# Substitutions in a nanobody against a STAS/SEC14 domain-containing protein

The target is a STAS/SEC14 domain-containing protein from Adhaeribacter rhizoryzae.

Target sequence: MPLKIWKEEGRYLLMINTASIKLIFADEVLQISIDSTKSLLRLTWQQHPNSTDYRRGYQQAIQVALDTNTKYWLTDARQVLYLPFSDQHWMYAQLFPLLERGQLLKFAILMHPETFMTTDKAPLAENVAQPLSLKKPFTMDLFLDQPSALAWLLQDA

Starting nanobody, numbered sequentially rather than by an antibody scheme: QVQLVESGGGLVQAGGSLRLSCAASGSLSKFVILGWYRQAPGKQRELVAVIIKGLGTGYADSVEGRSTISSDNAKNTVYLQLSSLKPEDTAVYYCNALSRFDIDNPDADGYWGQGTQVTVSS

Structure prediction before any mutation:
């Protein structure tokens, strides 16, 4: 599906749309876009990130999710070949508590099969370091293929 | 440092077709956005067509349905096919490539070619 982007007067007024997809950020490592018709944020790792880029990319995407009241999140991590435990812990201890302040309902991670096999799934399946919650936080799950992830994310949309 | 060189412009009759080429001096693989812009005399530069890596292609309303943007990574070349040309398509056409896009930093510029003139006569 073609996308439309306009840039005006050396400033941007980026109007991405025939279908409501808006590109937020892209470089060699990551891409962040939103689909407002689905209330879906997509974070795509375009190559294996180092820890600095991993954390910066997620922090940027979370701010976008909060600013746009995003309900559904897909991380495409099929290019992520491994994730150090320190970055996994950072995600649960620092990143996810920030997401609980927003409107997020579901968070899907699409993983490379070898990373899926070697990832400690206990923190992903259960809150080990989550703060005291006054309401149910978002639900998350891991997937090996995009159709399954999107079906799960959007089953109630 | 990457250089972009446009070619394929010229004088064409209304209703005709042209294919513009943009040859890059290096690999296209580092670019996240490849685009064609045009500027008519006395007007501001406007986007014509764009390829966004991983997302697809986009077109300005004025050329949608009669233009196709594509790339050939083996030749490090970006193409713009224009058909059903109109006098309003008369402009200098520029190729543009960005290695980074950030909606919150709109002043970032990419690489630009020198332009190729397209003139459509009635």
């Amino acid at each position: 599906m073609p996308l439309k982007i306009w840039k005006e007067e050396g400033r941007y007024l980026l109007m991405i749309n025939t279908a409501s997809i808006k590109l937020i950020f892209a470089d060699e490592v990551l891409q962040i876009s939103i689909d407002s018709t689905k209330s879906l944020l997509r974070l795509t790792w375009q190559q294996h990130p180092n820890s600095t880029d991993y954390r910066r990319g997620y922090q940027q995407a979370i701010q976008v999710a909060l600013d746009t009241n995003t309900k559904y999140w897909l991380t495409d991590a099929r290019q992520v070949l491994y994730l150090p435990f320190s970055d996994q812990h950072w995600m649960y201890a620092q990143l996810f508590p920030l997401l609980e302040r927003g409107q997020l309902l579901k968070f899907a991670i699409l993983m490379h099969p070898e990373t899926f096999m070697t990832t400690d799934k206990a923190p992903l399946a259960e809150n080990v370091a989550q703060p005291l919650s006054l309401k149910k936080p978002f639900t998350m799950d891991l997937f090996l293929d995009q159709p399954s992830a999107l079906a799960w994310l959007l089953q109630d949309a | 440092q990457v250089q972009l060189v446009e070619s394929g412009g010229g004088l064409v009759q209304a209703g005709g077709s042209l294919r513009l080429s943009c040859a890059a001096s290096g690999s296209l693989s580092k670019f996240v956005i490849l685009g064609w812009y045009r500027q008519a005399p006395g007007k501001q530069r406007e986007l014509v067509a764009v390829i966004i890596k991983g997302l697809g292609t986009g077109y300005a309303d004025s050329v949608e349905g009669r233009s196709t943007i594509s790339s050939d990574n083996a030749k490090n070349t970006v193409y713009l096919q224009l058909s059903s040309l109109k006098p309003e398509d008369t402009a200098v056409y520029y190729c543009n490539a960005l290695s980074r896009f950030d909606i919150d930093n709109p002043d970032a510029d990419g690489y630009w070619g020198q332009g190729t003139q397209v003139t459509v006569s009635s």

All structures and effects on binding are computed predictions, not measurements.

## Candidate 1: I52Q+D109G

The I52Q+D109G variant is predicted to bind more weakly than the starting design, which remains the reference, the best design so far.

In CDR2, I52 rests against target L3 and L23, whereas glutamine only grazes them. Binder T57 and Y59 also lose their backbone hydrogen bonds to target L3. A polar amide probably suits these leucines poorly, although D109G, which has no stable contact in CDR3, may contribute.

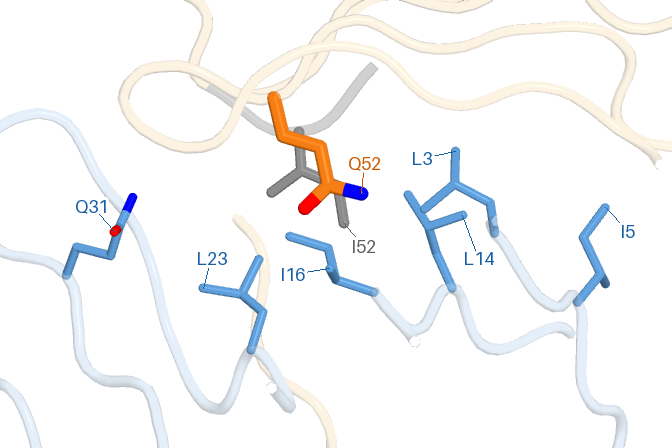
I52Q near target L3, L14, I16 and L23, with the old side chain gray, the new one orange and target residues blue. Throughout, dashed lines are the polar contacts of just the one model drawn; the text follows the consensus of the predictions, so the two can differ.

## Candidate 2: G54N+G110D

Summary for G54N+G110D: a predicted improvement, and the new reference.

G54 in CDR2 has no lasting partner, but asparagine supplies an amide that hydrogen-bonds to target Q46. This plausibly outweighs the loss of binder I52's packing against target L3 and L23. Position 110 in CDR3 makes no stable contact either way, though an indirect effect is possible.

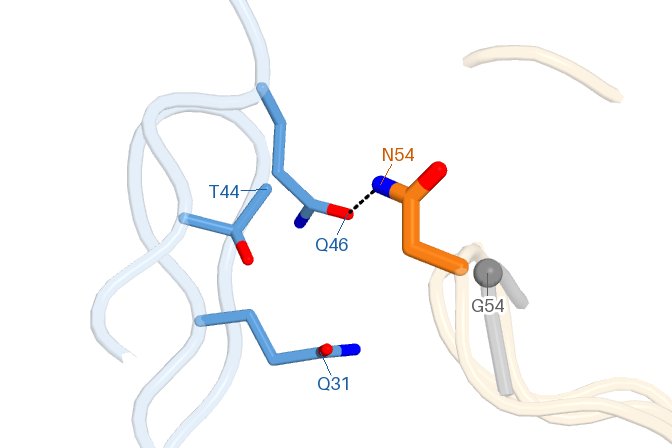
G54N beside target Q31, T44 and Q46.

## Candidate 3: V32S+S99M+I103M

According to the prediction, V32S+S99M+I103M makes the binder worse at holding the target.

In CDR1, V32 covers target A26 and D27, while the smaller serine keeps only A26. In CDR3, position 99 stays peripheral, and M103 preserves isoleucine's packing against target K22 and I24 and its backbone bond to I24. Reduced packing may explain the result, since binder L55 also leaves target Q31.

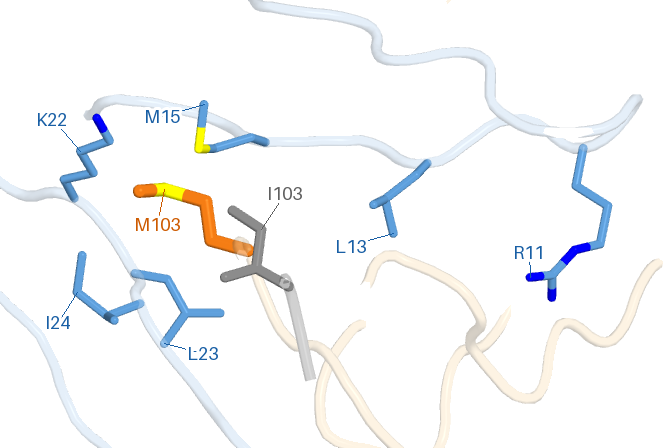
I103M beside target K22, L23 and I24.

## Candidate 4: K53R+F101Y

Compared with the reference, K53R+F101Y is judged better in predicted binding. Both substitutions carry forward.

In CDR2, arginine repeats lysine's contacts with target Q31 and Q46. In CDR3, tyrosine keeps phenylalanine's packing against target L23 and I24 and its backbone bond to A26. It trades target L14 for R11, Y12 and F25, and hydrogen-bonds to the Y12 backbone. Binder I33 and Y37 also engage target Y12. The added hydroxyl is a plausible cause, but it is not tested alone.

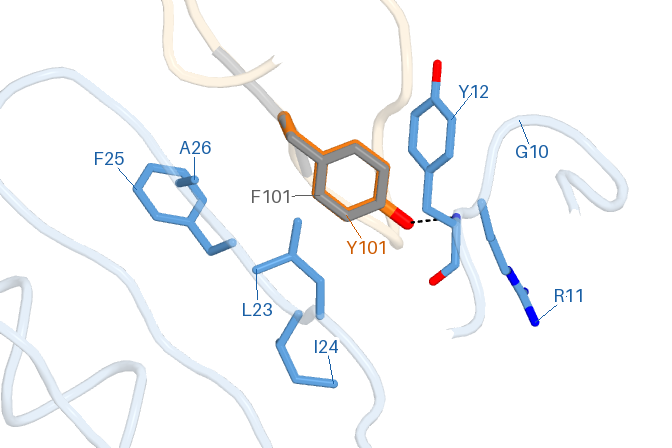
F101Y among target R11, Y12 and L23 through A26.

## Candidate 5: Y101F+D107G

According to the prediction, Y101F+D107G binds the target less well than the reference.

Removing the hydroxyl removes the bond to the target's Y12 backbone, and the ring leaves target R11, Y12 and F25. This supports a preference for tyrosine. However, although binder D107 has no stable contact in the reference, glycine there could still matter by loosening CDR3.

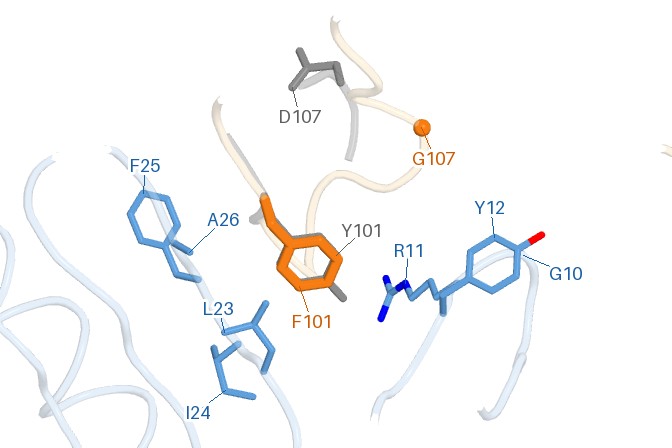
Y101F+D107G with target R11, Y12, L23 and I24.

## Candidate 6: I33T+R53T

The I33T+R53T variant is predicted to show far weaker binding than the reference.

In the reference, I33 in CDR1 lies against target Y12, while R53 makes a backbone hydrogen bond to target Q31 and leans on Q46. Threonine may be too short to replace either side chain. The variant cannot be placed reliably on the target, so its contacts are unknown.

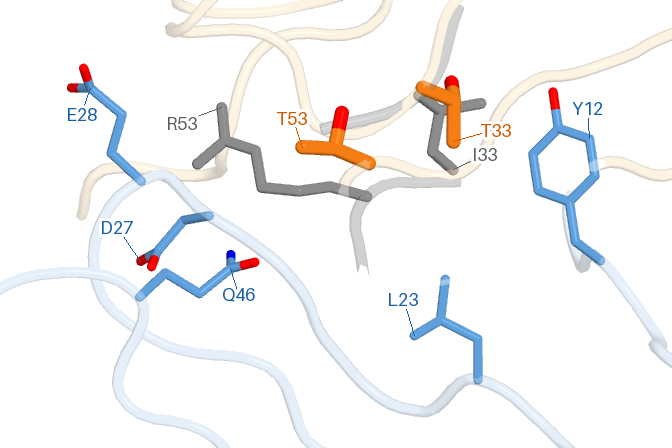
I33T+R53T laid onto the reference pose, near target Y12, E28 and Q46.

## Candidate 7: V50W+N54L+G58L

Summary for V50W+N54L+G58L: a predicted setback.

All three substitutions add hydrophobic bulk to CDR2. W50 gives up valine's contact with target I5. L54 meets target Q31 and T44 but cannot reproduce asparagine's hydrogen bond to Q46. Position 58 moves from the edge of target L3 and I5 onto L13. The whole binder shifts, suggesting that the original fit cannot accommodate these side chains together.

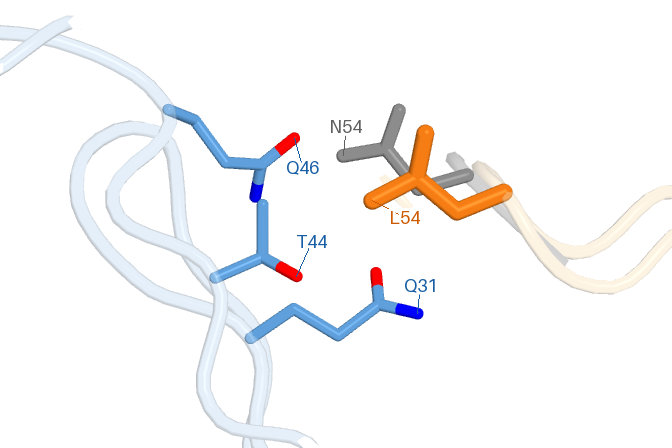
N54L beside target Q31, T44 and Q46.

## Candidate 8: V32R+R53Y

The prediction is that V32R+R53Y leaves the binder less able to hold the target.

R32 retains valine's packing against target A26 and D27, but gains no salt bridge to the aspartate. Y53 only brushes target Q31 and Q46, losing arginine's backbone bond and packing. A rigid ring may fit here less well than a long, flexible chain.

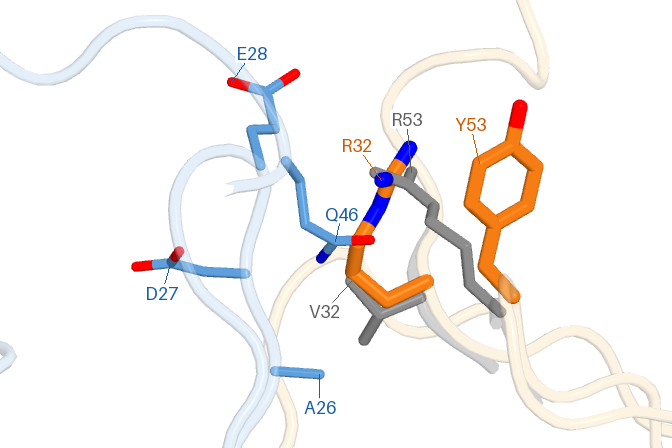
V32R+R53Y near target A26, D27, E28 and Q46.

## Candidate 9: R100K+Y101R

Set against the reference, R100K+Y101R is judged far worse in computed binding.

In the reference, R100 lies against target F25, and Y101 covers a patch including target L23 and I24. Lysine conserves the charge at 100, whereas arginine at 101 offers a charge to a largely hydrophobic surface. The latter seems the likelier problem, but no dependable pose emerges to confirm it.

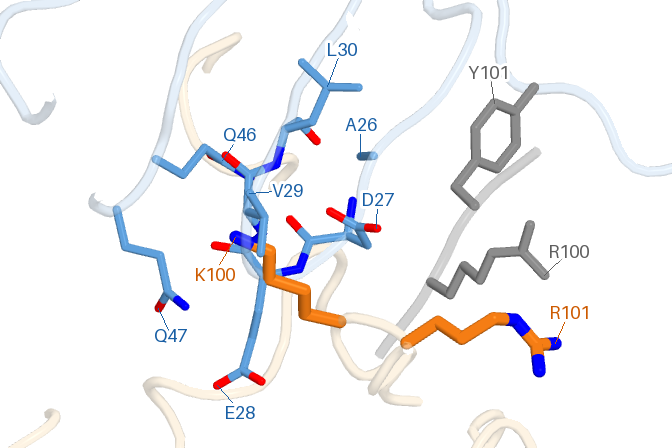
R100K+Y101R laid onto the reference pose, near target A26, D27, E28 and Q46.

## Candidate 10: L55Y+N96I+D102N

The L55Y+N96I+D102N variant is predicted to bind far worse than the reference.

In CDR2, L55 fits against target L14, L23 and Q31. Tyrosine keeps target Q31, reaches I16 and hydrogen-bonds to S33, but abandons both leucines. In CDR3, position 96 loses a glancing contact with target Y12, and N102 stays on target F25. Binder I33 and Y37 also release target Y12. The new contacts apparently fail to compensate.

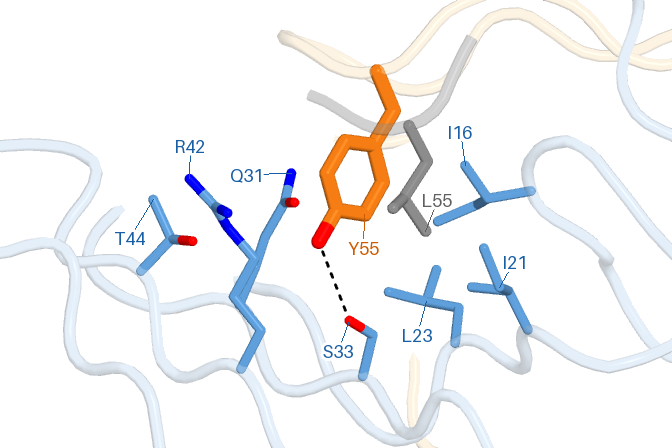
L55Y among target I16, L23, Q31 and S33.

## Candidate 11: Y101W+D102S

The Y101W+D102S variant is predicted to show much weaker binding than the reference.

Tryptophan holds target L23, I24 and the A26 backbone, but loses tyrosine's contacts with R11, Y12 and F25. Serine, like aspartate, touches target F25. These losses resemble candidate 5's, so the contacts do not explain the larger penalty; ring size or the missing charge may matter.

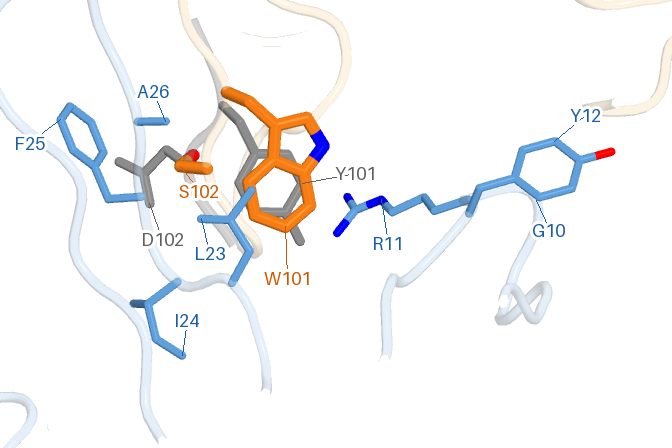
Y101W+D102S with target R11, Y12 and L23 through A26.

## Candidate 12: V32P+L98I+A108P

Summary for V32P+L98I+A108P: a predicted improvement, with all three substitutions entering the reference.

P32 covers target A26 and D27 as valine does. In CDR3, I98 loses leucine's faint contact with target Y12, and position 108 remains without a partner. Binder I52 regains target L3, but binder I33 and Y37 leave target Y12, and binder R53 leaves target Q46. Contacts alone do not explain the gain. Proline restricts the backbone, so the loops may be better prepared for binding.

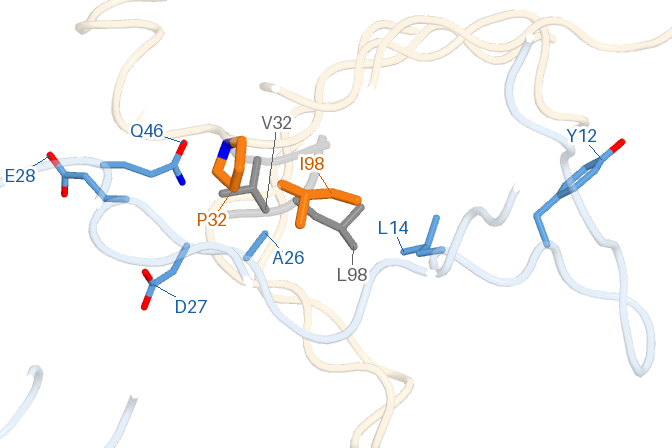
V32P+L98I near target Y12, A26 and D27.

## Candidate 13: T57K+G58L+Y101F

According to the prediction, T57K+G58L+Y101F weakens the binder's hold on the target.

In CDR2, K57 lacks threonine's backbone bond to target L3. L58 now presses against that leucine, while binder I52 loses target L3 and L23, perhaps through crowding. F101 loses target L14. Y101 no longer bonds to target Y12 in this reference, so that bond cannot account for the difference.

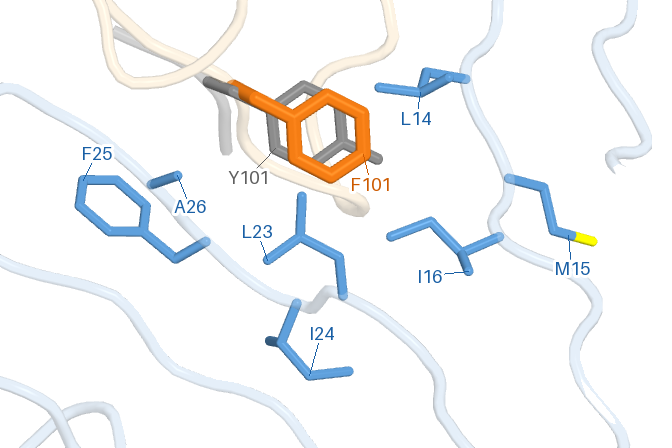
Y101F beside target L14, L23, I24 and A26.

## Candidate 14: Y101W+P108Y

Weighed against the reference, Y101W+P108Y is judged far worse in modelled binding.

The binder adopts a different pose. Position 101 leaves target L14, L23 and I24 and loses its backbone bond to A26. Tryptophan instead lies against target A26, D27 and E28 and hydrogen-bonds to Q46. Y108 finds no stable partner. Both tryptophan variants suggest an oversized ring, although losing the proline may also hurt.

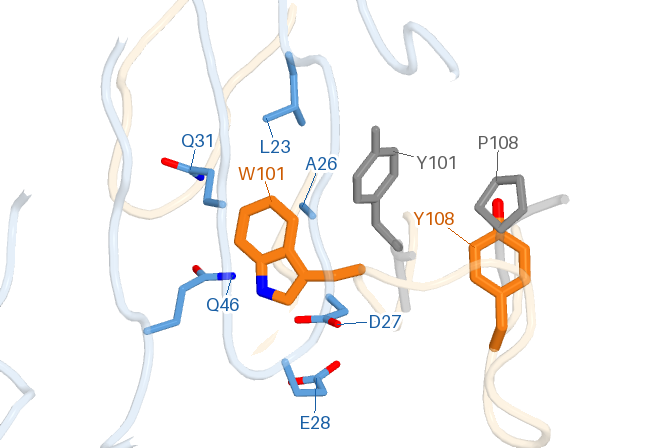
Y101W+P108Y near target A26, D27, E28 and Q46, with the old binder laid onto the new pose.

## Candidate 15: I52F+G58Y

According to the prediction, I52F+G58Y binds the target worse than the reference.

F52 loses isoleucine's packing against target L3 and L23, and Y58, despite its bulk, only skims target L3 and I21. The pose shifts, and binder T57 loses its backbone bond to target L3. Shape therefore seems to matter in CDR2 as well as hydrophobicity.

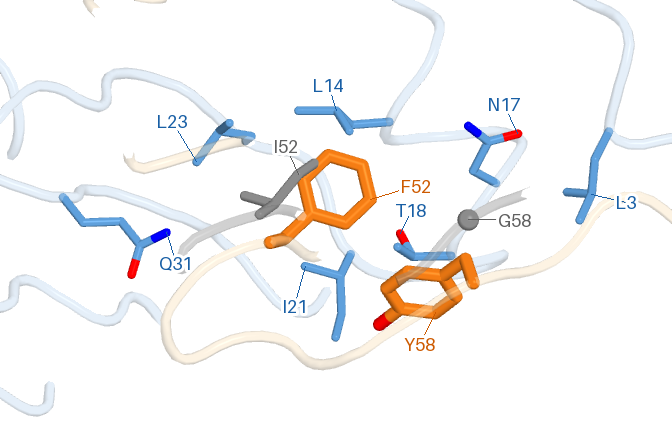
I52F+G58Y near target L3, I21 and L23.

## The final design

The best design is candidate 12, which carries V32P+K53R+G54N+L98I+F101Y+A108P+G110D. It is predicted to bind far better than the start, with a confidently modelled interface.

Final sequence: QVQLVESGGGLVQAGGSLRLSCAASGSLSKFPILGWYRQAPGKQRELVAVIIRNLGTGYADSVEGRSTISSDNAKNTVYLQLSSLKPEDTAVYYCNAISRYDIDNPDPDDYWGQGTQVTVSS

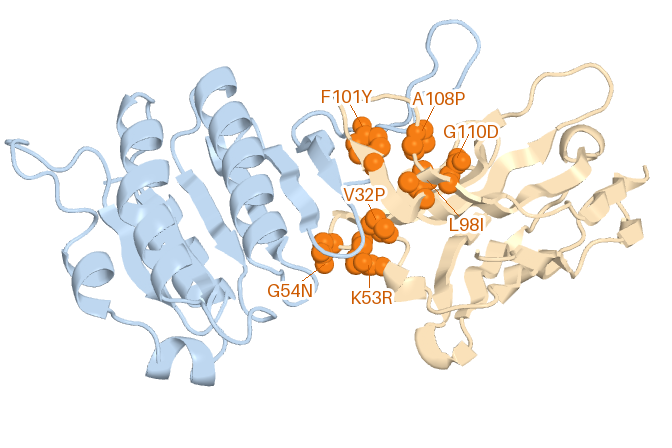
The final complex, with the target pale blue, the binder pale orange and side chains that differ from the start as orange spheres.

## What this target wants from a binder

Because every candidate combines substitutions, preferences at single positions are inferences.

The predictions favor a CDR3 lying along target K22 through A26, with backbone bonds from binder 101 and 103 to target A26 and I24. Tyrosine appears best at 101, alongside R100, D102 and hydrophobic I103. Proline is favored at 32, over target A26 and D27, and at 108, where it may stiffen the loop.

In CDR2, they favor aliphatic I52 and L55 near target L23, a long basic residue at 53 by target Q31, and an amide at 54 bonding to target Q46. Keeping glycine at 58 may help binder T57 pair with the target's L3 backbone.

The predictions argue against tryptophan or arginine at 101, glutamine at 52, small polar residues at 32, 33 and 53, and aromatic or other bulky replacements at 50, 52, 53, 55 and 58.